# A small binder against a helix, a strand edge and a loop

A lone phenylalanine sat in the middle of our site, on a helix of a host attachment protein from Hyphomicrobiales. Small hydrophobic residues surrounded it, acidic ones lay along the same helix, and nearby a strand ran out into a long loop.

The target sequence was: MQEDIMRRETTWVVVADGARARILEALGVGAGLRQIENGTMAGSRDLASEIGSDRPGRSYESVGGQHHAVEPHTPVRESLERAFIEAVIDRLVEAKKAGQFDRLVFVAAPHALGAFRALAPEALQQKVVGTLDKDLTREPNEAIAEAVRAFAPV

The starting minibinder, 69 residues long, was: EEERYRAGDGSKYYARTYRIRLEDGKEYYLTRLILEKRGKIVVYYLLVPASEDYRERFREFLRRILEAQ

The predicted pose of the binder on its target:
Amino acid sequence: MQEDIMRRETTWVVVADGARARILEALGVGAGLRQIENGTMAGSRDLASEIGSDRPGRSYESVGGQHHAVEPHTPVRESLERAFIEAVIDRLVEAKKAGQFDRLVFVAAPHALGAFRALAPEALQQKVVGTLDKDLTREPNEAIAEAVRAFAPV
Amino acid sequence: EEERYRAGDGSKYYARTYRIRLEDGKEYYLTRLILEKRGKIVVYYLLVPASEDYRERFREFLRRILEAQ
Repeated sequence: MQEDIMRRETTWVVVADGARARILEALGVGAGLRQIENGTMAGSRDLASEIGSDRPGRSYESVGGQHHAVEPHTPVRESLERAFIEAVIDRLVEAKKAGQFDRLVFVAAPHALGAFRALAPEALQQKVVGTLDKDLTREPNEAIAEAVRAFAPV
Repeated sequence: EEERYRAGDGSKYYARTYRIRLEDGKEYYLTRLILEKRGKIVVYYLLVPASEDYRERFREFLRRILEAQ
């Protein structure tokens, strides 16, 4: 009856930086977080991925700006981080379309949070009920739950 | 532009290519490849000078990734 008449709101917690993300589901007050299936995303820094003629590895370090009169130069690292956050956004958009969550807490290092705000569609951003400007990608679920308790039933 | 594909073993992959200008003043195509495998999502990057055919390079790159599975 409860599931048939009133559906409980599902809250997801995303923790991200420019190279990795974890997607977790809040299980209820006092019940903590569970990582969802296909909820671990990692950029190629964890795997060797330099491809092309005589490019055995890529440096993600900024090499400094070059000036062009009217066009900005983008460090390769910033381009990779933006592309990674778009991948996270795409994953969330597909999950929302599939009805897998109703509310979102987005926890990320400043650059990744900024990219999310700039790139995420308005429909996805409207599901955000909290943000935390911290890189918690390496923290255990218990620490993440404590950090987001003000926004999610954990 | 986003391209979606399914490998013969059932793996899903997606690619999107950006045209970017790097700090050396030259333009490149950056292709982001997303591969779903073993319950995880892995993101690969391919960087190709804009003077080259990035689609041909991507096909070779993708073949290597899929064969390494």

Every structure and outcome I describe was computed, and none came from an assay.

That phenylalanine was the target's Phe84. The binder's fourth strand rested against it while pairing with the target's backbone at Thr40, Ala42 and Ser44, and its second and third strands lay over the helix. A script made each candidate by editing the best binder so far, which I call the template.

## The acidic side of the helix

We began with E2N and R16F. The binder's Glu2 sat near the like charge of target Asp90, and its Arg16 formed salt bridges with target Glu86 and Asp90. This variant was predicted to lose affinity, so the template stayed. No reliable pose emerged, but losing two salt bridges may have outweighed any relief from repulsion.

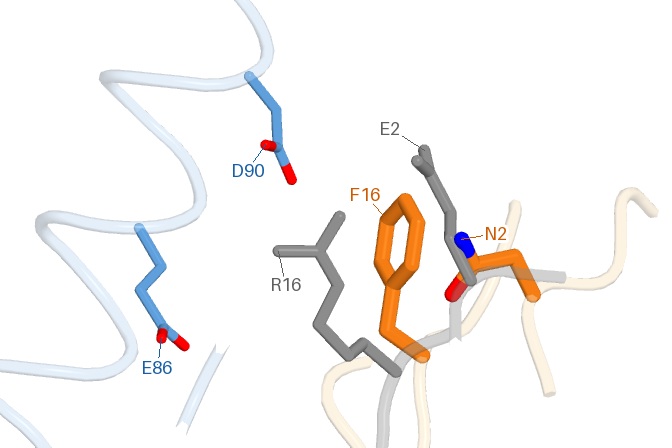
R16F and E2N are shown near target Glu86 and Asp90, with old side chains gray, new ones orange and target residues blue. These views use one predicted model apiece and draw its polar contacts as dashes; the discussion ignores those that don't recur across predictions.

Next came Y18K, Y44F and E67Q. The binder's Tyr18 lay against target Ala83 and Glu86, hydrogen bonding to the latter. Its Tyr44 touched target Leu47, and its Glu67 had no lasting contact. The predicted outcome was a gain of affinity, and this became the template. Lys18 formed a salt bridge with target Glu86, Phe44 met target Ser44, and the binder's Glu2 no longer sat close to Asp90. Better charge matching plausibly helped, though no edit was tested alone.

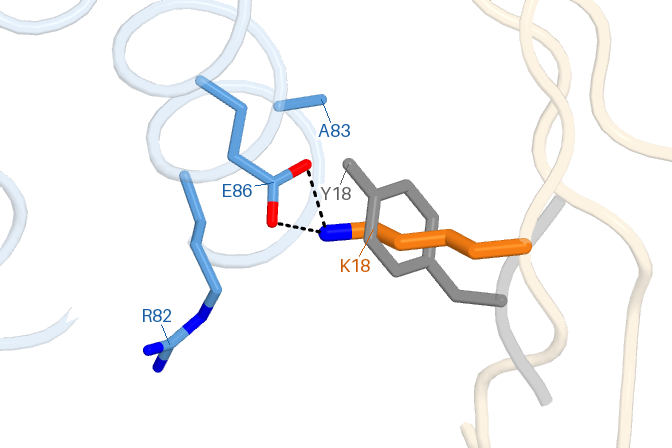
Y18K is shown with target Arg82, Ala83 and Glu86.

## The hydrophobic face of the helix

The following candidate combined L30K, K40T and V43F. The binder's Leu30 covered target Ser79 and Leu80, its Lys40 grazed target Asn38 and Thr40, and its Val43 joined the strand pairing while touching target Phe84. Should these edits be adopted, the target was expected to be held far more weakly, so they were dropped. There was no trustworthy pose to inspect. A charge on a hydrophobic patch, or a ring crowding the paired strands, could have been responsible.

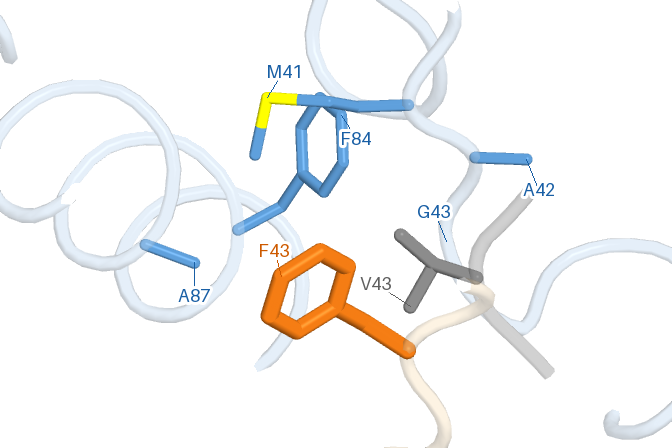
V43F is shown with target Met41, Ala42, Gly43, Phe84 and Ala87.

Then came R32A and I65V. On the binder's third strand, Arg32 bridged to target Glu86 and Asp90, touched Ala87 and hydrogen bonded to the backbone of Ala83. In the binder's helix, Ile65 touched target Leu47. If these edits were made, binding was predicted to be far better, and both entered the template. Ala32 only brushed target Ala83 and Val65 had no stable contact, but binder Tyr14 now packed and hydrogen bonded against target Asp90, and binder Glu36 hydrogen bonded to target Asn38. Removing a long side chain may have let its neighbours settle closer.

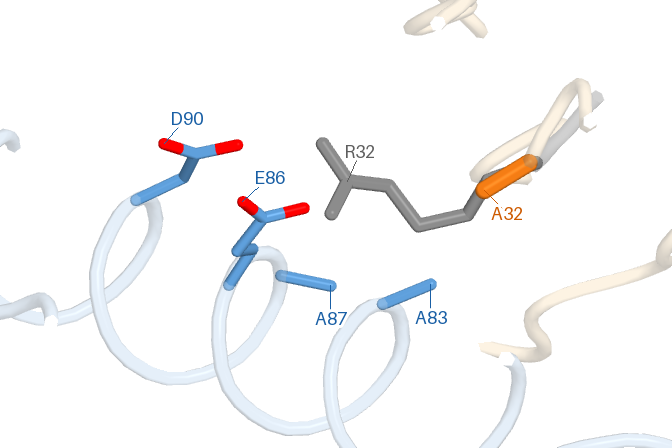
R32A is shown with target Ala83, Glu86, Ala87 and Asp90.

## The loops around the site

I34S, L47F and V48A arrived together. The binder's Ile34 lightly touched target Ala87, and its Val48 had no regular partner. Its Leu47 lay against the target's own Leu47 and shared a backbone hydrogen bond with target Ala48. The variant was predicted to lose a great deal of affinity and was set aside. The pose shifted, Phe47 met target Val76, and binder Tyr45 lost its backbone bond to target Ala48. The larger ring may have pulled the strand off the loop, though serine also made position 34 more polar.

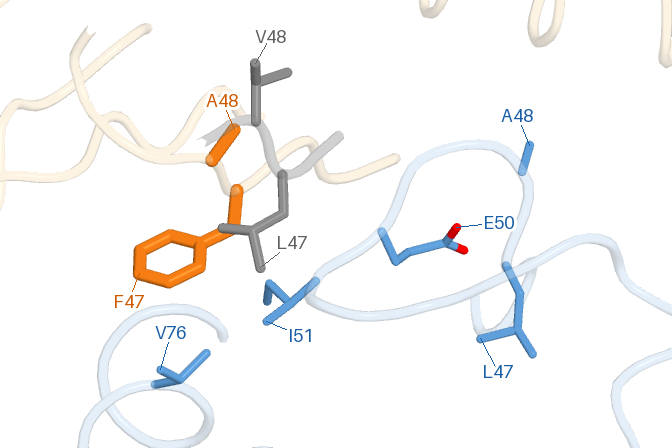
L47F and V48A are shown with target Leu47, Ala48, Glu50, Ile51 and Val76.

R16H and E23S changed an arginine paired with target Asp90 and a loop glutamate resting on target Pro75. Here the prediction was a loss of affinity, leaving the template unchanged. His16 offered Asp90 a hydrogen bond, Ser23 scarcely reached Pro75, and binder Gly39 lost its backbone bond to target Asn38. Histidine is mostly uncharged at neutral pH, so it probably suited that acid less well.

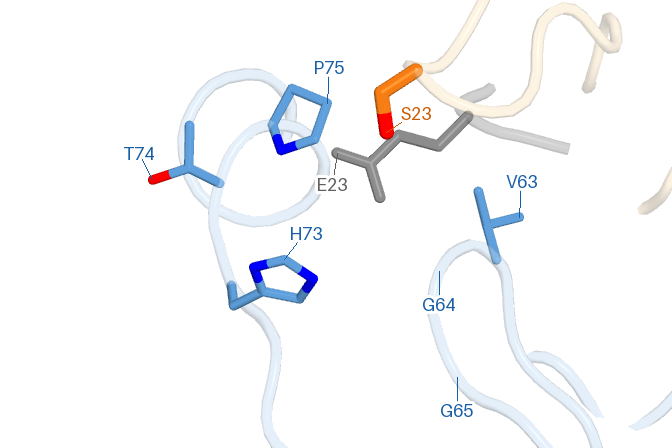
E23S is shown with target residues including His73, Thr74 and Pro75.

E2I and G8P altered two binder loop residues, neither in steady contact with the target. Should they be adopted, the target was expected to be held more tightly, and both were carried forward. Ile2 now leaned on target Asp90, while Pro8 stayed out of contact. Isoleucine removed a negative charge near an acidic surface and proline may have stiffened its loop, so either could have helped.

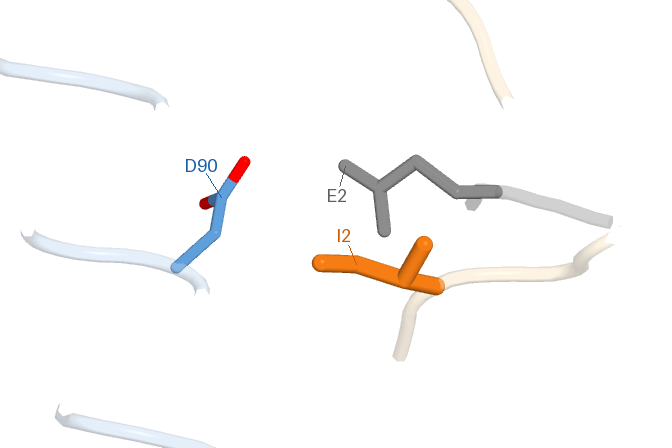
E2I is shown with target Asp90.

## Along the binder's fourth strand

Our next pair was E36D and Y45Q. The binder's Glu36 by now only skimmed target Asn38, whereas its Tyr45 nestled against target Gly43 and Leu80 and bonded to Ala48 through the backbone. With these edits, modelled binding was far poorer, and the template stood. Gln45 touched Leu80 and hydrogen bonded to its backbone, but the binder shifted, losing contacts with target Asn38, Ala48 and Glu50. A new hydrogen bond was probably a poor substitute for a broad aromatic surface.

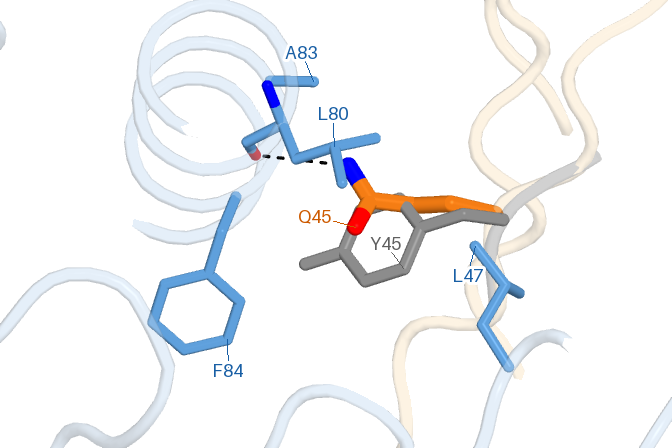
Y45Q is shown with target Leu47, Leu80, Ala83 and Phe84, with the old binder laid onto the new pose.

L46F and L47P followed. The binder's Leu46 rested on target Ala48, and its Leu47 touched target Leu47 and made backbone bonds to target Ala48 and Glu50. This variant was predicted to lose affinity and was not kept. Phe46 found no consistent contact, Pro47 met target Ile51 instead, and binder Arg57 lost its salt bridge to Glu50. Lost packing at 46, or a strand distorted by proline, might explain it.

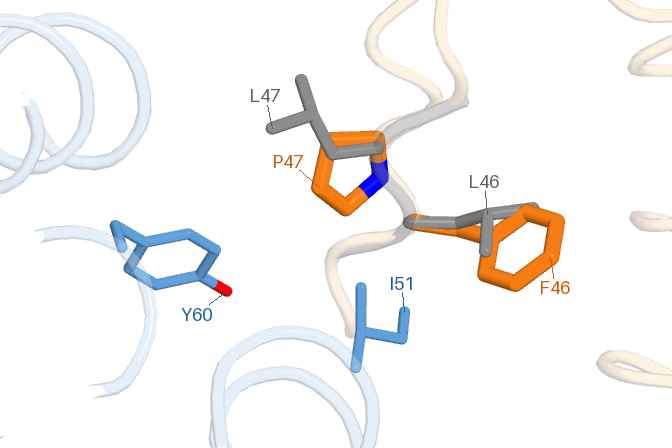
L47P and L46F are shown with target Ile51 and Tyr60, with the old binder laid onto the new pose.

I34W and Y45F revisited the binder's light touch on target Ala87 and its ring against target Gly43 and Leu80. The computed outcome was a large loss of affinity, so neither edit stayed. Trp34 reached target Asp90 and Arg91, and Phe45 lay on target Leu80, Ala83 and Phe84. Binder Tyr14, however, lost its hold on Asp90, which suggested that the bulky tryptophan had displaced it.

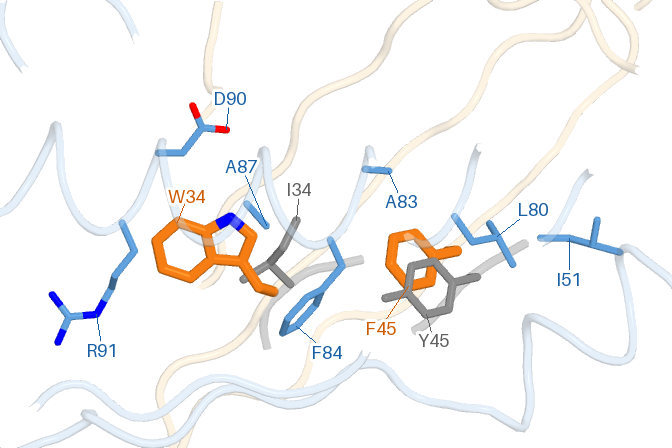
Y45F and I34W are shown with target Ile51, Leu80, Ala83, Phe84, Ala87, Asp90 and Arg91.

G39A and L47V both changed residues that made backbone bonds, Gly39 to target Asn38 and Leu47 to target Ala48 and Glu50. Should they be adopted, the target was expected to be held about equally tightly, and the template remained. Ala39 merely grazed target Asn38 and Thr40, while Val47 sat against target Leu47 and Ile51. Those backbone bonds were gone, so either they mattered little or the new packing compensated.

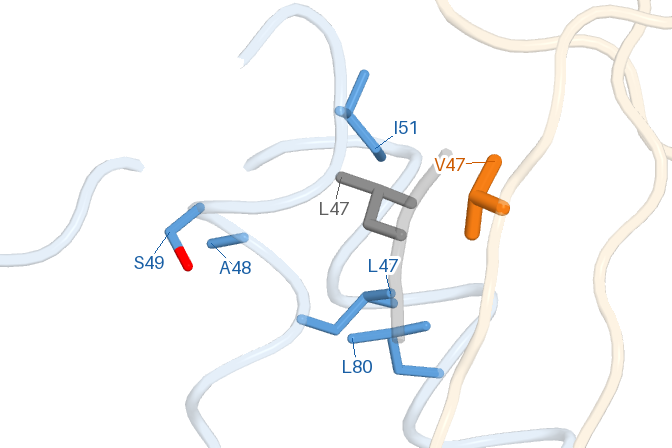
L47V is shown with target Leu47, Ala48, Ser49, Ile51 and Leu80.

## Where the sheet crosses the helix

Then we had K18I and L30V. The binder's Lys18 paired with target Glu86, though near the like charge of target Arg82, and its Leu30 covered target Ser79 and Leu80. If these edits were made, binding was predicted to be far poorer, and they were discarded. Ile18 touched Ser79, while Val30 hardly reached leucine's former partners. The missing salt bridge and the shorter side chain may both have contributed.

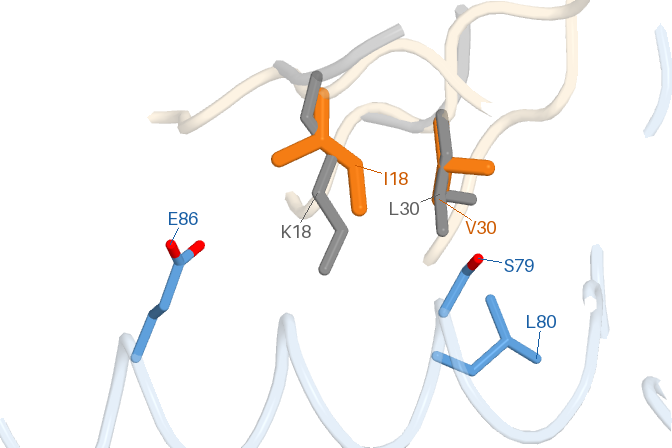
K18I and L30V are shown with target Ser79, Leu80 and Glu86, with the old binder laid onto the new pose.

Another candidate carried I2R, A32F and P49N. The binder's Ile2 leaned on target Asp90, while its Ala32 and Pro49 brushed target Ala83 and Glu50, respectively. The variant was predicted to lose affinity, and the template held. Asn49 lost touch, yet Arg2 bridged to Asp90 and Phe32 packed against target Ala83 and Glu86. These contacts did not explain the loss, though bulk at 32 was again on the less favored side of a comparison.

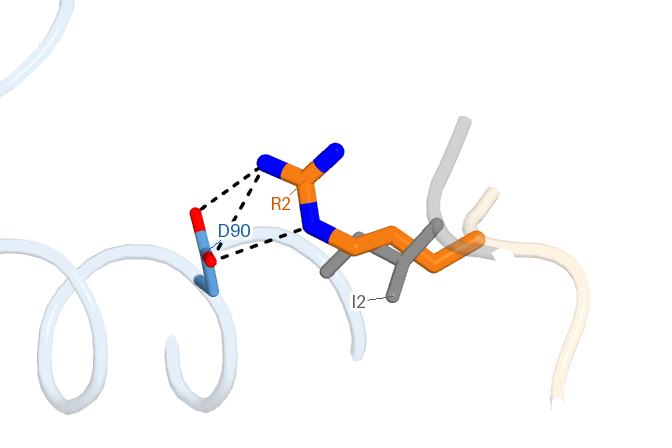
I2R is shown with target Asp90.

E23A, L30W and K40R came next. The old glutamate rested on target Pro75, the leucine on target Ser79 and Leu80, and the lysine just reached target Asn38 and Thr40. Were these adopted, the target was expected to be held far more weakly, so they went no further. Ala23 let go, and although Trp30 added target Val76, the pose shifted. Tryptophan may have been too large for the space leucine filled.

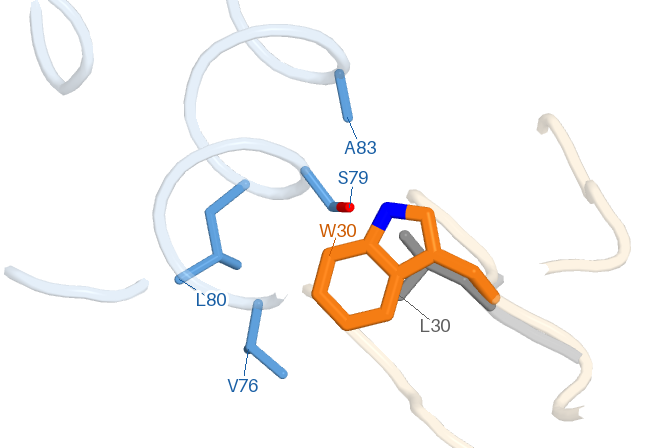
L30W is shown with target Val76, Ser79, Leu80 and Ala83, with the old binder laid onto the new pose.

Y45F then returned with V42T and R57K. The binder's Tyr45 lay on target Gly43 and Leu80, its Val42 skimmed target Ala42, and its Arg57 bridged to target Glu50. With these edits, predicted binding was comparable, and the template stayed. Phe45 kept the backbone bond to target Ala48 and covered target Leu80, Ala83 and Phe84. Thr42 still skimmed Ala42, and Lys57 lost contact. The tyrosine hydroxyl and that salt bridge thus looked dispensable, making I34W the likelier cause of the earlier loss.

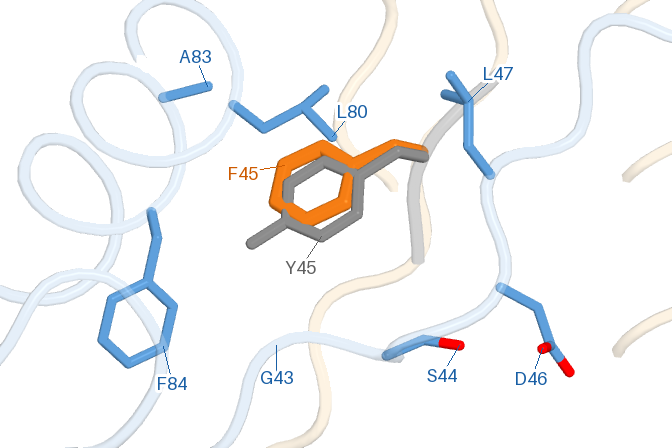
Y45F is shown with target residues including Gly43, Leu80, Ala83 and Phe84.

I34F and L46I replaced an isoleucine just touching target Ala87 and a leucine resting on target Ala48. This variant was predicted to suffer a large loss of affinity and was set aside. Phe34 pressed on Ala87, Ile46 made no lasting contact, and binder Tyr14 again lost target Asp90. The parallel with tryptophan suggested that a ring at 34 disturbed Tyr14, though the change at 46 could also have mattered.

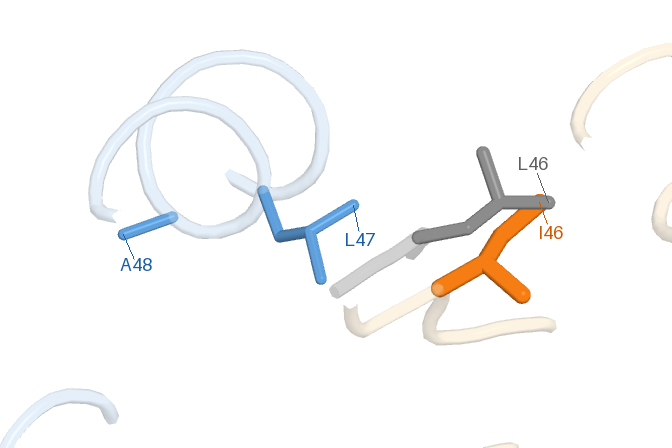
L46I is shown with target Leu47 and Ala48.

## The whole interface

The best design was the template reached with E2I and G8P, which also carried Y18K, Y44F, E67Q, R32A and I65V. It was predicted to bind far better than the start, and its interface was modelled with confidence.

Its sequence was: EIERYRAPDGSKYYARTKRIRLEDGKEYYLTALILEKRGKIVVFYLLVPASEDYRERFREFLRRVLQAQ

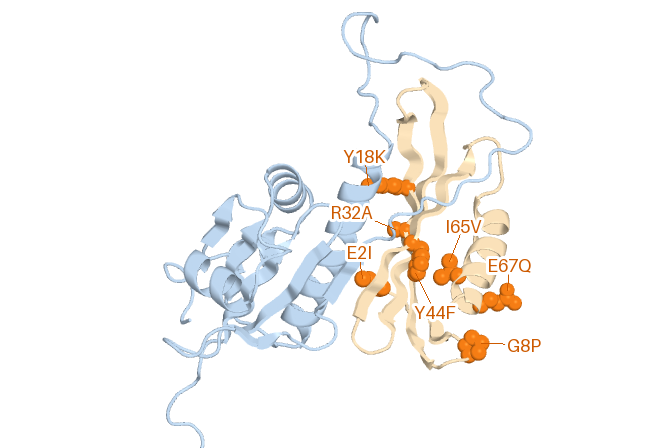
The final complex is shown with the target pale blue, the binder pale orange and side chains that differ from the start as orange spheres.

So what did this target want? The predictions favored a binder strand paired with the target's edge through Ile41 and Val43, with hydrophobic side chains over target Leu80 and Phe84. That meant an aromatic ring at binder position 45, either tyrosine or phenylalanine, and leucine at 30 rather than something shorter, larger or charged. Along the target's loop, they favored leucine at binder position 46 and accepted leucine or valine at 47.

Facing target Glu86, Asp90 and Glu94, they favored the binder's positive Lys18, Arg16 and Arg4, with Ile2 and Tyr14 against Asp90 and a small residue at 32. They disfavored candidates with rings at 34 or 43, serine at 34, glutamine at 45, or proline or phenylalanine at 47. Because edits came in groups, each preference remained an inference, but a new contact repeatedly failed to help when the pose shifted or a neighbour lost its hold.